# Mutating a nanobody against a putative plant aldolase

The target is a putative 2-dehydro-3-deoxy-phosphogluconate aldolase from Mesangiospermae.

Target sequence: MSTPGVFEVLQQLVKEHPRITLGVGTVLRIEDAKTAIKAGAKFLMSPANVKDILNYVQGGDILYIPGTMTPTEILSAYDAGAKMVKIYPVSALGGFQYIAALKKPFPHVSMVASQGITIGSFTFSSIELYTFE

Starting nanobody sequence: DVQLQESGGGLVQAGGSLRLSCAASGSISSFKQNGWWRQAPGKEREFVARINYRGSTYLADSVKGRFTISIDSAENTLALQMNRLKPEDTAVYYCFASSNRSYWGQGTQVTVSS

Predicted complex (target, then binder):
């Protein structure tokens, strides 16, 4: 029962803390995205752009934040309907100064960097998020 | 402020075709994304298709090759052409328009008989 435990914990946290907005920080498969949404996640993040997930959330209330590194990836994700992108891995790319440089050609694209708190083999997105508007 | 109205739903036999339209009170081409979702009885809402402001289209795997989404700028409508319909396509179809906010139509029933 190792894999279902993460989504059961998420469901319990949403139930116990209805005022806290919770999400899942590493979602790579559409079935895991669906399970997380069913468990009460309000946002989903990936270290890459998972196109099936991006398509699935369009028009709904769930925020999906695909991971991007380069201007081409940012533009592609934005054009495909992303409302916000994650810049990943920020520390390897020069920190927040890299994001500031990316904002010059993309002032209209919201960008996020995050630091994860790992519980077991999973990362919960109740972590501190840095948004660049 | 933006109102969307679907039309073109109805009954059709399996293998048949149907064309849905969505009229908007504002300019439909001004939205970042325009598209369709559907919901069958007892099932979760399901993404069907969308078209972005640059004209690129995105379709669910279950409808690729059978459905086509387009915008008619002259008539200010979003269209969904549905071909080779199957009973599994039976649902209420909702159009949406999205930029910073999302706007939804009331839905139109599509029923595909076997």

Nothing here is measured in the laboratory: all structures and binding effects are computed predictions.

## CDR1 and the target backbone

Problem: What happens when the binder's CDR1 is mutated from K to Q at position 32?

Solution: The mutant comes out ahead in the prediction and becomes the current lead. K32 rests against target Y78 and hydrogen bonds to the backbone of target A82. Q32 keeps these contacts, adds a bond to the Y78 backbone and packs against target G81. An amide can both donate and accept hydrogen bonds, which plausibly suits this exposed backbone. Elsewhere, binder Y53 gains packing against target D79, while binder W37, F47 and Y58 lose theirs against target Y56, N55 and A80, respectively.

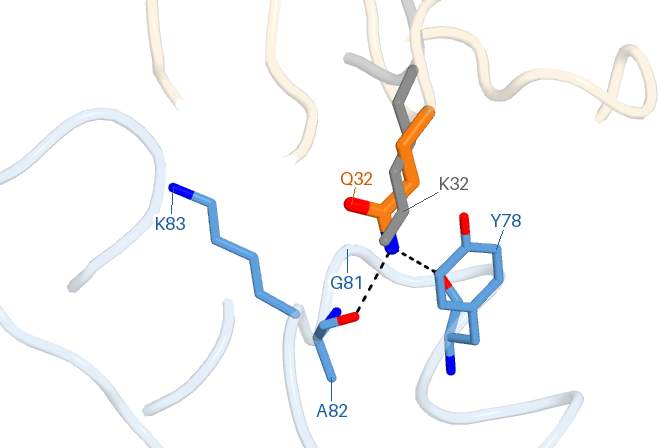
K to Q at position 32, with the old side chain gray, the new one orange, and target Y78, G81, A82 and K83 blue. The close-ups each come from a single predicted structure, whose polar contacts are dashed; the description keeps to bonds found in a majority of the models.

## CDR2 and CDR3 along the target's helices and loops

Problem: What does Y to V at position 58, in CDR2, do?

Solution: The prediction is about level, and the current lead keeps Y58. Neither side chain holds a steady contact with the target here, which may be why removing the ring matters little. Binder W37 loses its packing against target Q58, and binder R50 its bond to the target A80 backbone, at no evident cost.

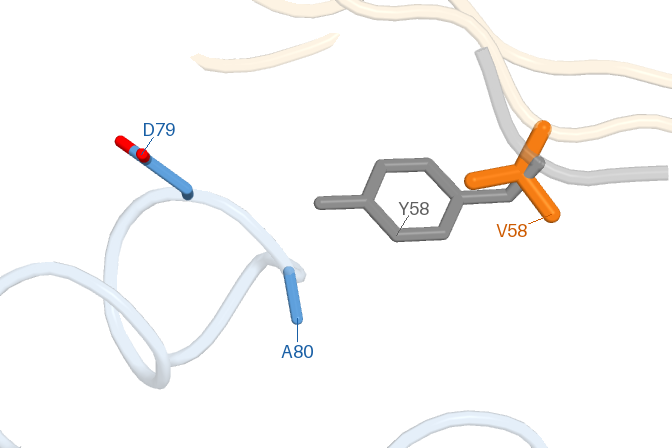
Y to V at position 58, with target D79 and A80.

Problem: How does R to H at position 50, also in CDR2, fare?

Solution: This mutant is less likely to bind, by the model, and is dropped. R50 hydrogen bonds to target N55, lies against target Q58 and bonds to the backbone of target A80. Histidine is shorter and probably cannot span these residues, although the model cannot place the mutant reliably enough to show its contacts.

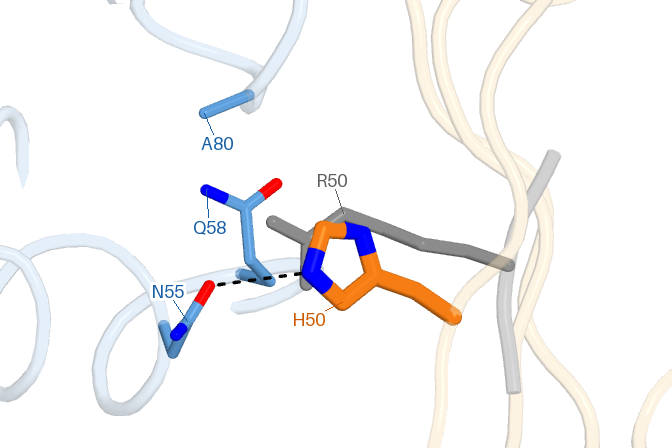
R to H at position 50, with target N55, Q58 and A80.

Problem: What follows from S to M at position 102, in CDR3?

Solution: Predicted binding is essentially unchanged, so the current lead stands. S102 only grazes target G59, whereas the longer methionine packs against it. Binder R45 also gains a hydrogen bond to the G59 backbone, but binder R50 loses its bond to the target A80 backbone. The gains and the loss may offset each other.

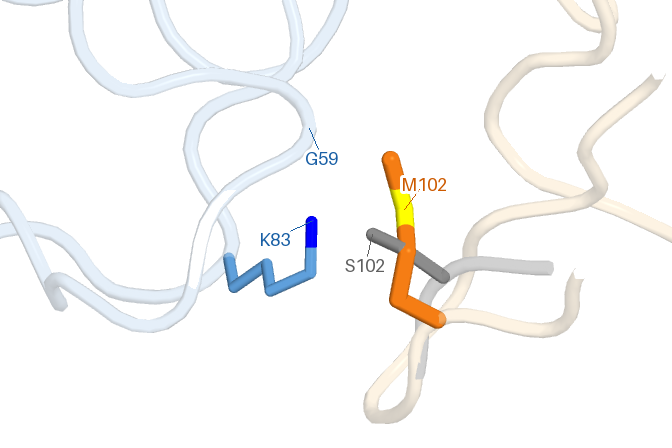
S to M at position 102, with target G59 and K83.

Problem: What is the effect of Y to N at position 53, in CDR2?

Solution: It comes out behind in the prediction, and Y53 stays. The tyrosine lies against target Y78 and D79 and hydrogen bonds to D79. Asparagine is polar too, but likely lacks the reach and broad surface to do the same. Its own contacts are unknown because the modelled complex is uncertain.

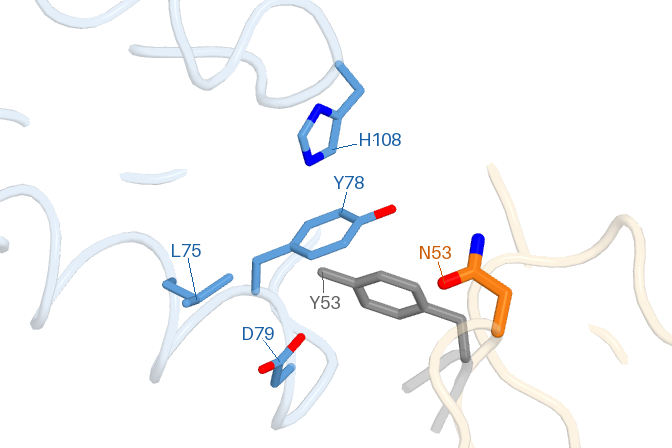
Y to N at position 53, with target L75, Y78, D79 and H108.

Problem: How does the design respond to N to R at position 100, in CDR3?

Solution: By the model, it is about as likely to bind as before, and the mutation is not kept. Both side chains merely brush target K83. With so little contact, the added positive charge seems neither to help nor to hurt.

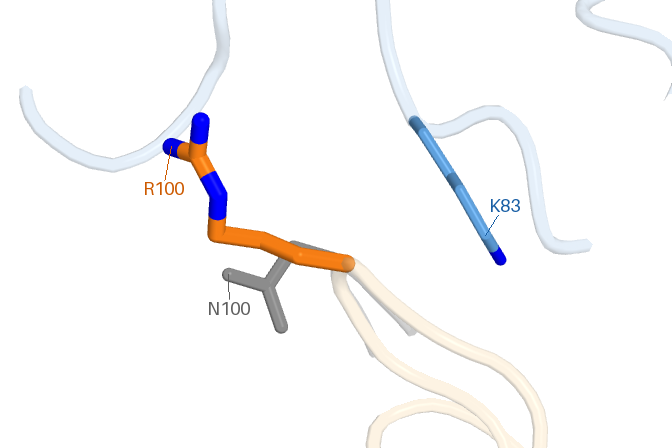
N to R at position 100, with target K83.

Problem: What if R to L at position 54, in CDR2, comes with S to V at position 102, in CDR3?

Solution: The pair falls far behind in the prediction and is discarded. In the current lead, R54 forms a salt bridge with target D79, while S102 hardly meets target G59. The mutant has no dependable placement. Leucine cannot pair with a carboxylate, so losing the salt bridge is a likely cause, but this trial cannot separate that from the valine's effect.

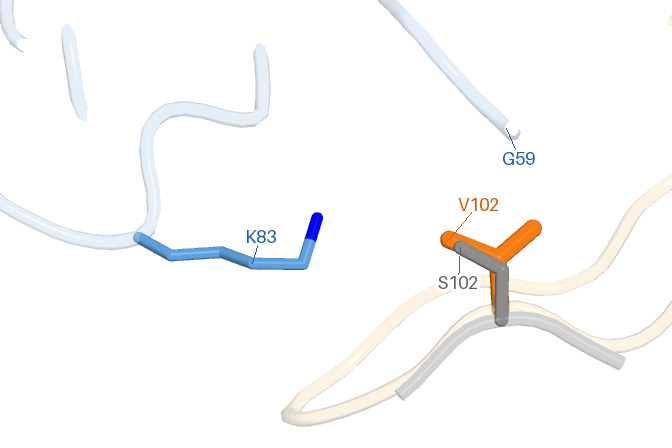
S to V at position 102, with target G59 and K83.

Problem: What comes of combining R to L at position 50 with R to K at position 54, both in CDR2?

Solution: The model makes this variant far less likely to bind, so both arginines remain. Leucine cannot form the side-chain hydrogen bonds that R50 makes to target N55 and A80. Lysine keeps the charge of R54, but may meet target D79 less well than arginine's flat guanidinium group. No clear binding arrangement emerges, and neither mutation can be blamed alone.

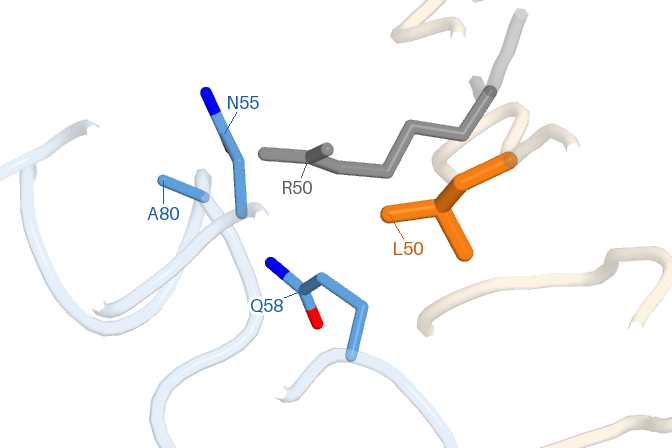
R to L at position 50, with target N55, Q58 and A80.

Problem: Where does N to Y at position 52, in CDR2, leave the design?

Solution: It lands far behind in the prediction, and N52 is retained. The small asparagine hydrogen bonds to the backbone of target D79. A bulky ring could break that bond and crowd the neighboring binder residues, though this is inference, since the mutant's position on the target is unresolved.

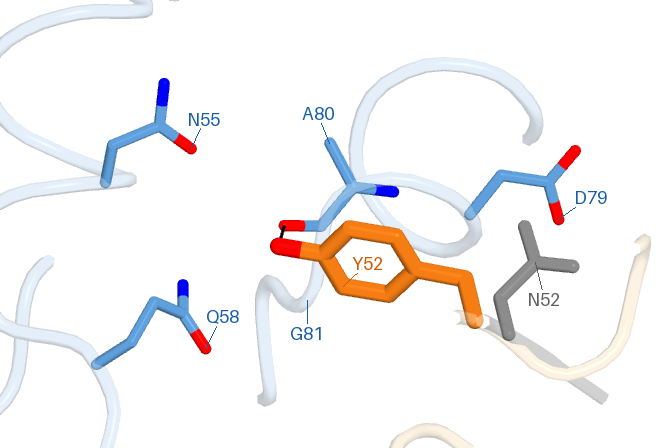
N to Y at position 52, with target N55, Q58, D79, A80 and G81.

Problem: What do S to Y at position 99 and S to T at position 102 do together in CDR3?

Solution: They leave the binder less likely to bind, by the model, and neither is kept. S99 and S102 skim target K83 and G59, respectively. Afterward, Y99 skims target Y78 and K83, and T102 lightly meets K83. The added bulk brings no firm contact, and these faint changes do not explain the decline.

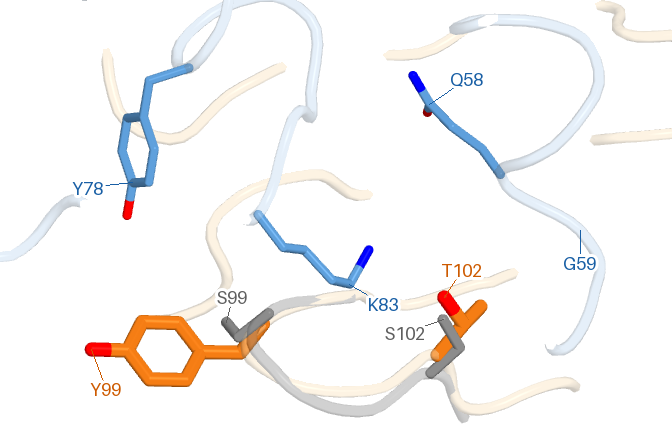
S to Y at position 99 and S to T at position 102, with target Q58, G59, Y78 and K83.

Problem: How does Y to F at position 53, in CDR2, compare with the current lead?

Solution: It comes out far behind in the prediction and is set aside. Phenylalanine retains the ring that lies against target Y78 and D79, but lacks the hydroxyl for hydrogen bonding to D79. The model settles on no trustworthy complex. Taken with the asparagine trial, this suggests that the site needs a polar group held at tyrosine's reach.

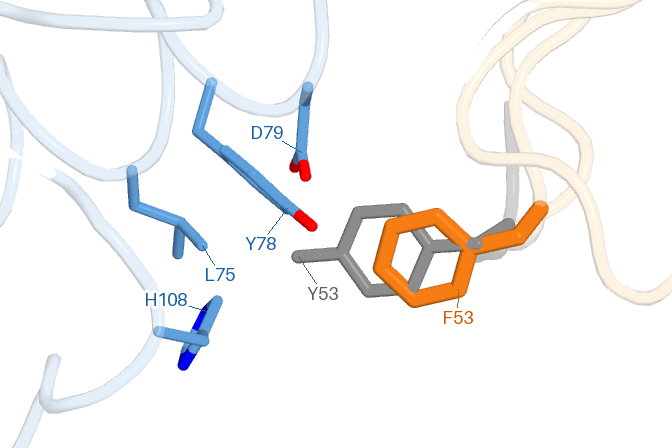
Y to F at position 53, with target L75, Y78, D79 and H108.

Problem: What happens with R to D at position 50, in CDR2?

Solution: Binding becomes far less likely, by the model, and R50 stays. Aspartate is short and cannot donate the hydrogen bonds that arginine offers target N55 and A80. Its negative charge may also be unwelcome near target D79, although its placement is uncertain. Histidine, leucine and aspartate all lack arginine's combination of length and hydrogen bond donors, which could explain the pattern at this position.

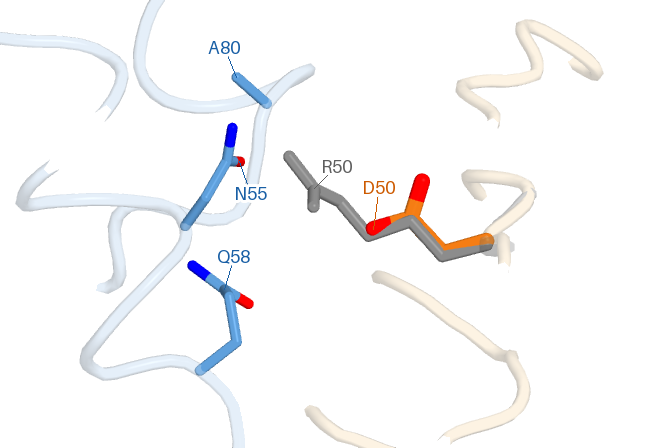
R to D at position 50, laid onto the earlier design's pose, with target N55, Q58 and A80.

Problem: What if S to Q at position 56, in CDR2, comes with S to N at position 102, in CDR3?

Solution: The pair comes out far ahead in the prediction, and both mutations enter the current lead. Binder S56 has no lasting contact, and Q56 only brushes target D79. Where S102 grazes target G59, N102 hydrogen bonds to the backbone of target G60. Glycines leave their backbone accessible, so an amide is a plausible partner for this loop. That bond may explain the gain, but neither mutation is tested alone.

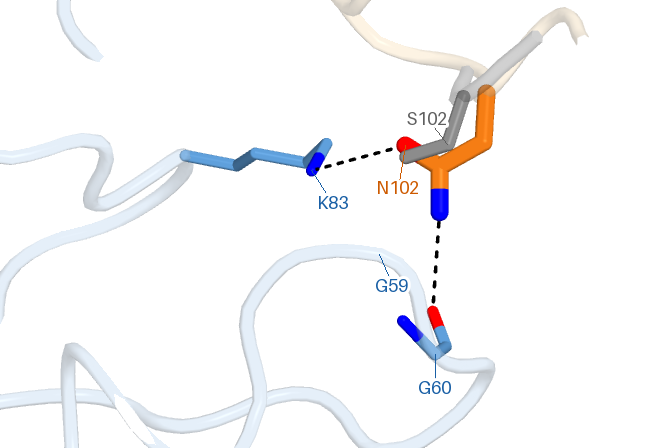
S to N at position 102, with target G59, G60 and K83.

## Aromatic side chains near target A80 and G59

Problem: What does Y to W at position 58, in CDR2, do?

Solution: The mutant is more likely to bind, by the model, and becomes the current lead. Although Y58 had no steady contact when valine was tried, in the design entering this trial it bonds to the target D79 backbone and packs against target A80. W58 gives up the bond and packs against both residues, so its larger ring may cover this part of the helix better. Meanwhile, binder Q33 trades its bond to the D79 backbone and its packing against target G81 for a hydrogen bond to target Q58.

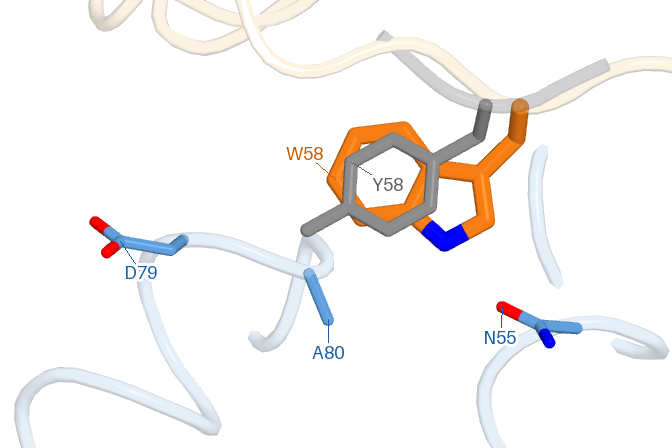
Y to W at position 58, with target N55, D79 and A80.

Problem: How does F to L at position 96, in CDR3, fare?

Solution: It roughly ties in the prediction, and the current lead keeps F96. The phenylalanine sits against target G59, which leucine scarcely reaches. The backbone of binder S99 gains a hydrogen bond to target K83, perhaps making up for the lost packing.

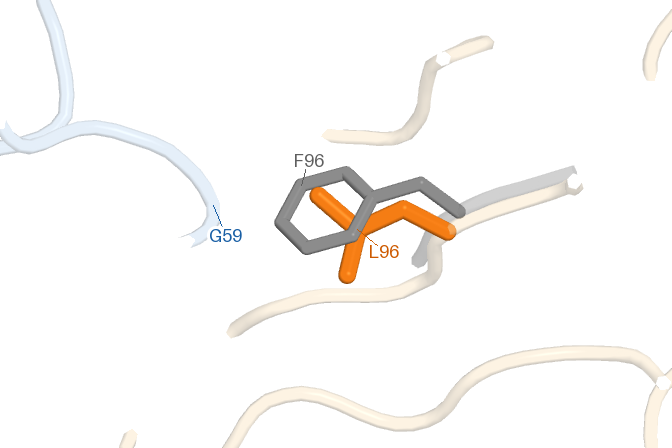
F to L at position 96, with target G59.

## CDR3 beside target K83

Problem: What is the effect of S to A at position 98, in CDR3?

Solution: The prediction hardly moves, and S98 stays. Serine hydrogen bonds to target K83, while alanine, lacking the hydroxyl, makes only glancing contact. The bond appears to add little, possibly because water can satisfy the lysine about as well.

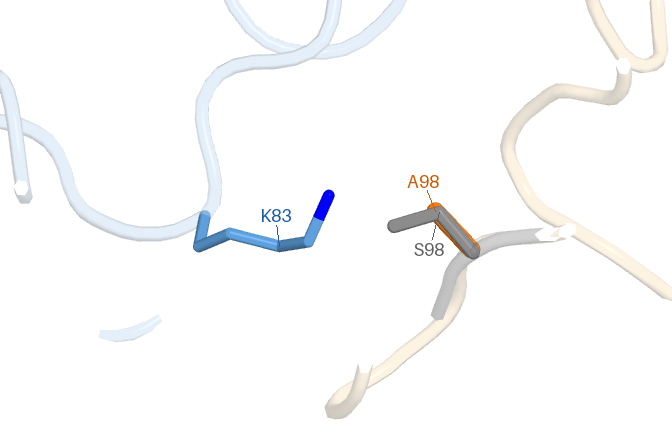
S to A at position 98, with target K83.

## The whole interface

The best design carries K to Q at position 32, S to Q at position 56, Y to W at position 58 and S to N at position 102. It comes out far ahead of the starting nanobody in the prediction, and its interface is modelled with confidence.

Final sequence: DVQLQESGGGLVQAGGSLRLSCAASGSISSFQQNGWWRQAPGKEREFVARINYRGQTWLADSVKGRFTISIDSAENTLALQMNRLKPEDTAVYYCFASSNRNYWGQGTQVTVSS

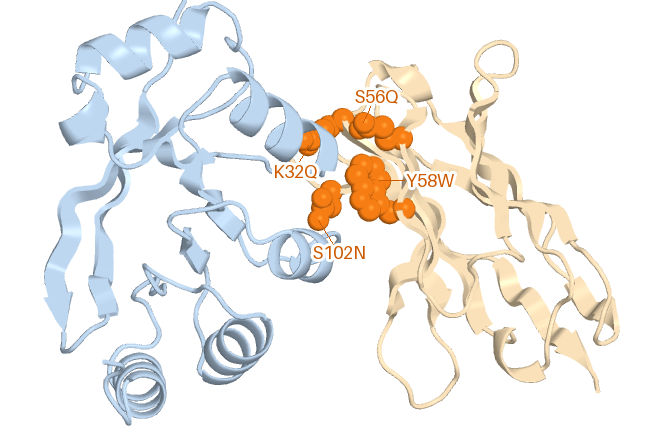
The final complex, with the target pale blue, the binder pale orange and the side chains that differ from the start as orange spheres.

The predictions favor a binder whose CDR2 holds target Y78, D79 and A80 through well-matched polar contacts. That means a long hydrogen bond donor at position 50 (R), a compact amide at 52 (N), a ring with a hydroxyl at 53 (Y) and probably arginine at 54 for the salt bridge, though that position is only mutated alongside others.

Around this core, they favor glutamine at binder position 32 to meet the target backbone, and a broad aromatic at 58 to cover target D79 and A80. Binder Q56 and N102 are favored as a pair, with N102 bonding to the target's glycine loop. Binder positions 96, 98 and 100 tolerate the mutations tried without gaining from them. What the predictions disfavor is shortening R50 or reversing its charge, putting a bulky ring at 52, and taking the hydroxyl or the ring from Y53.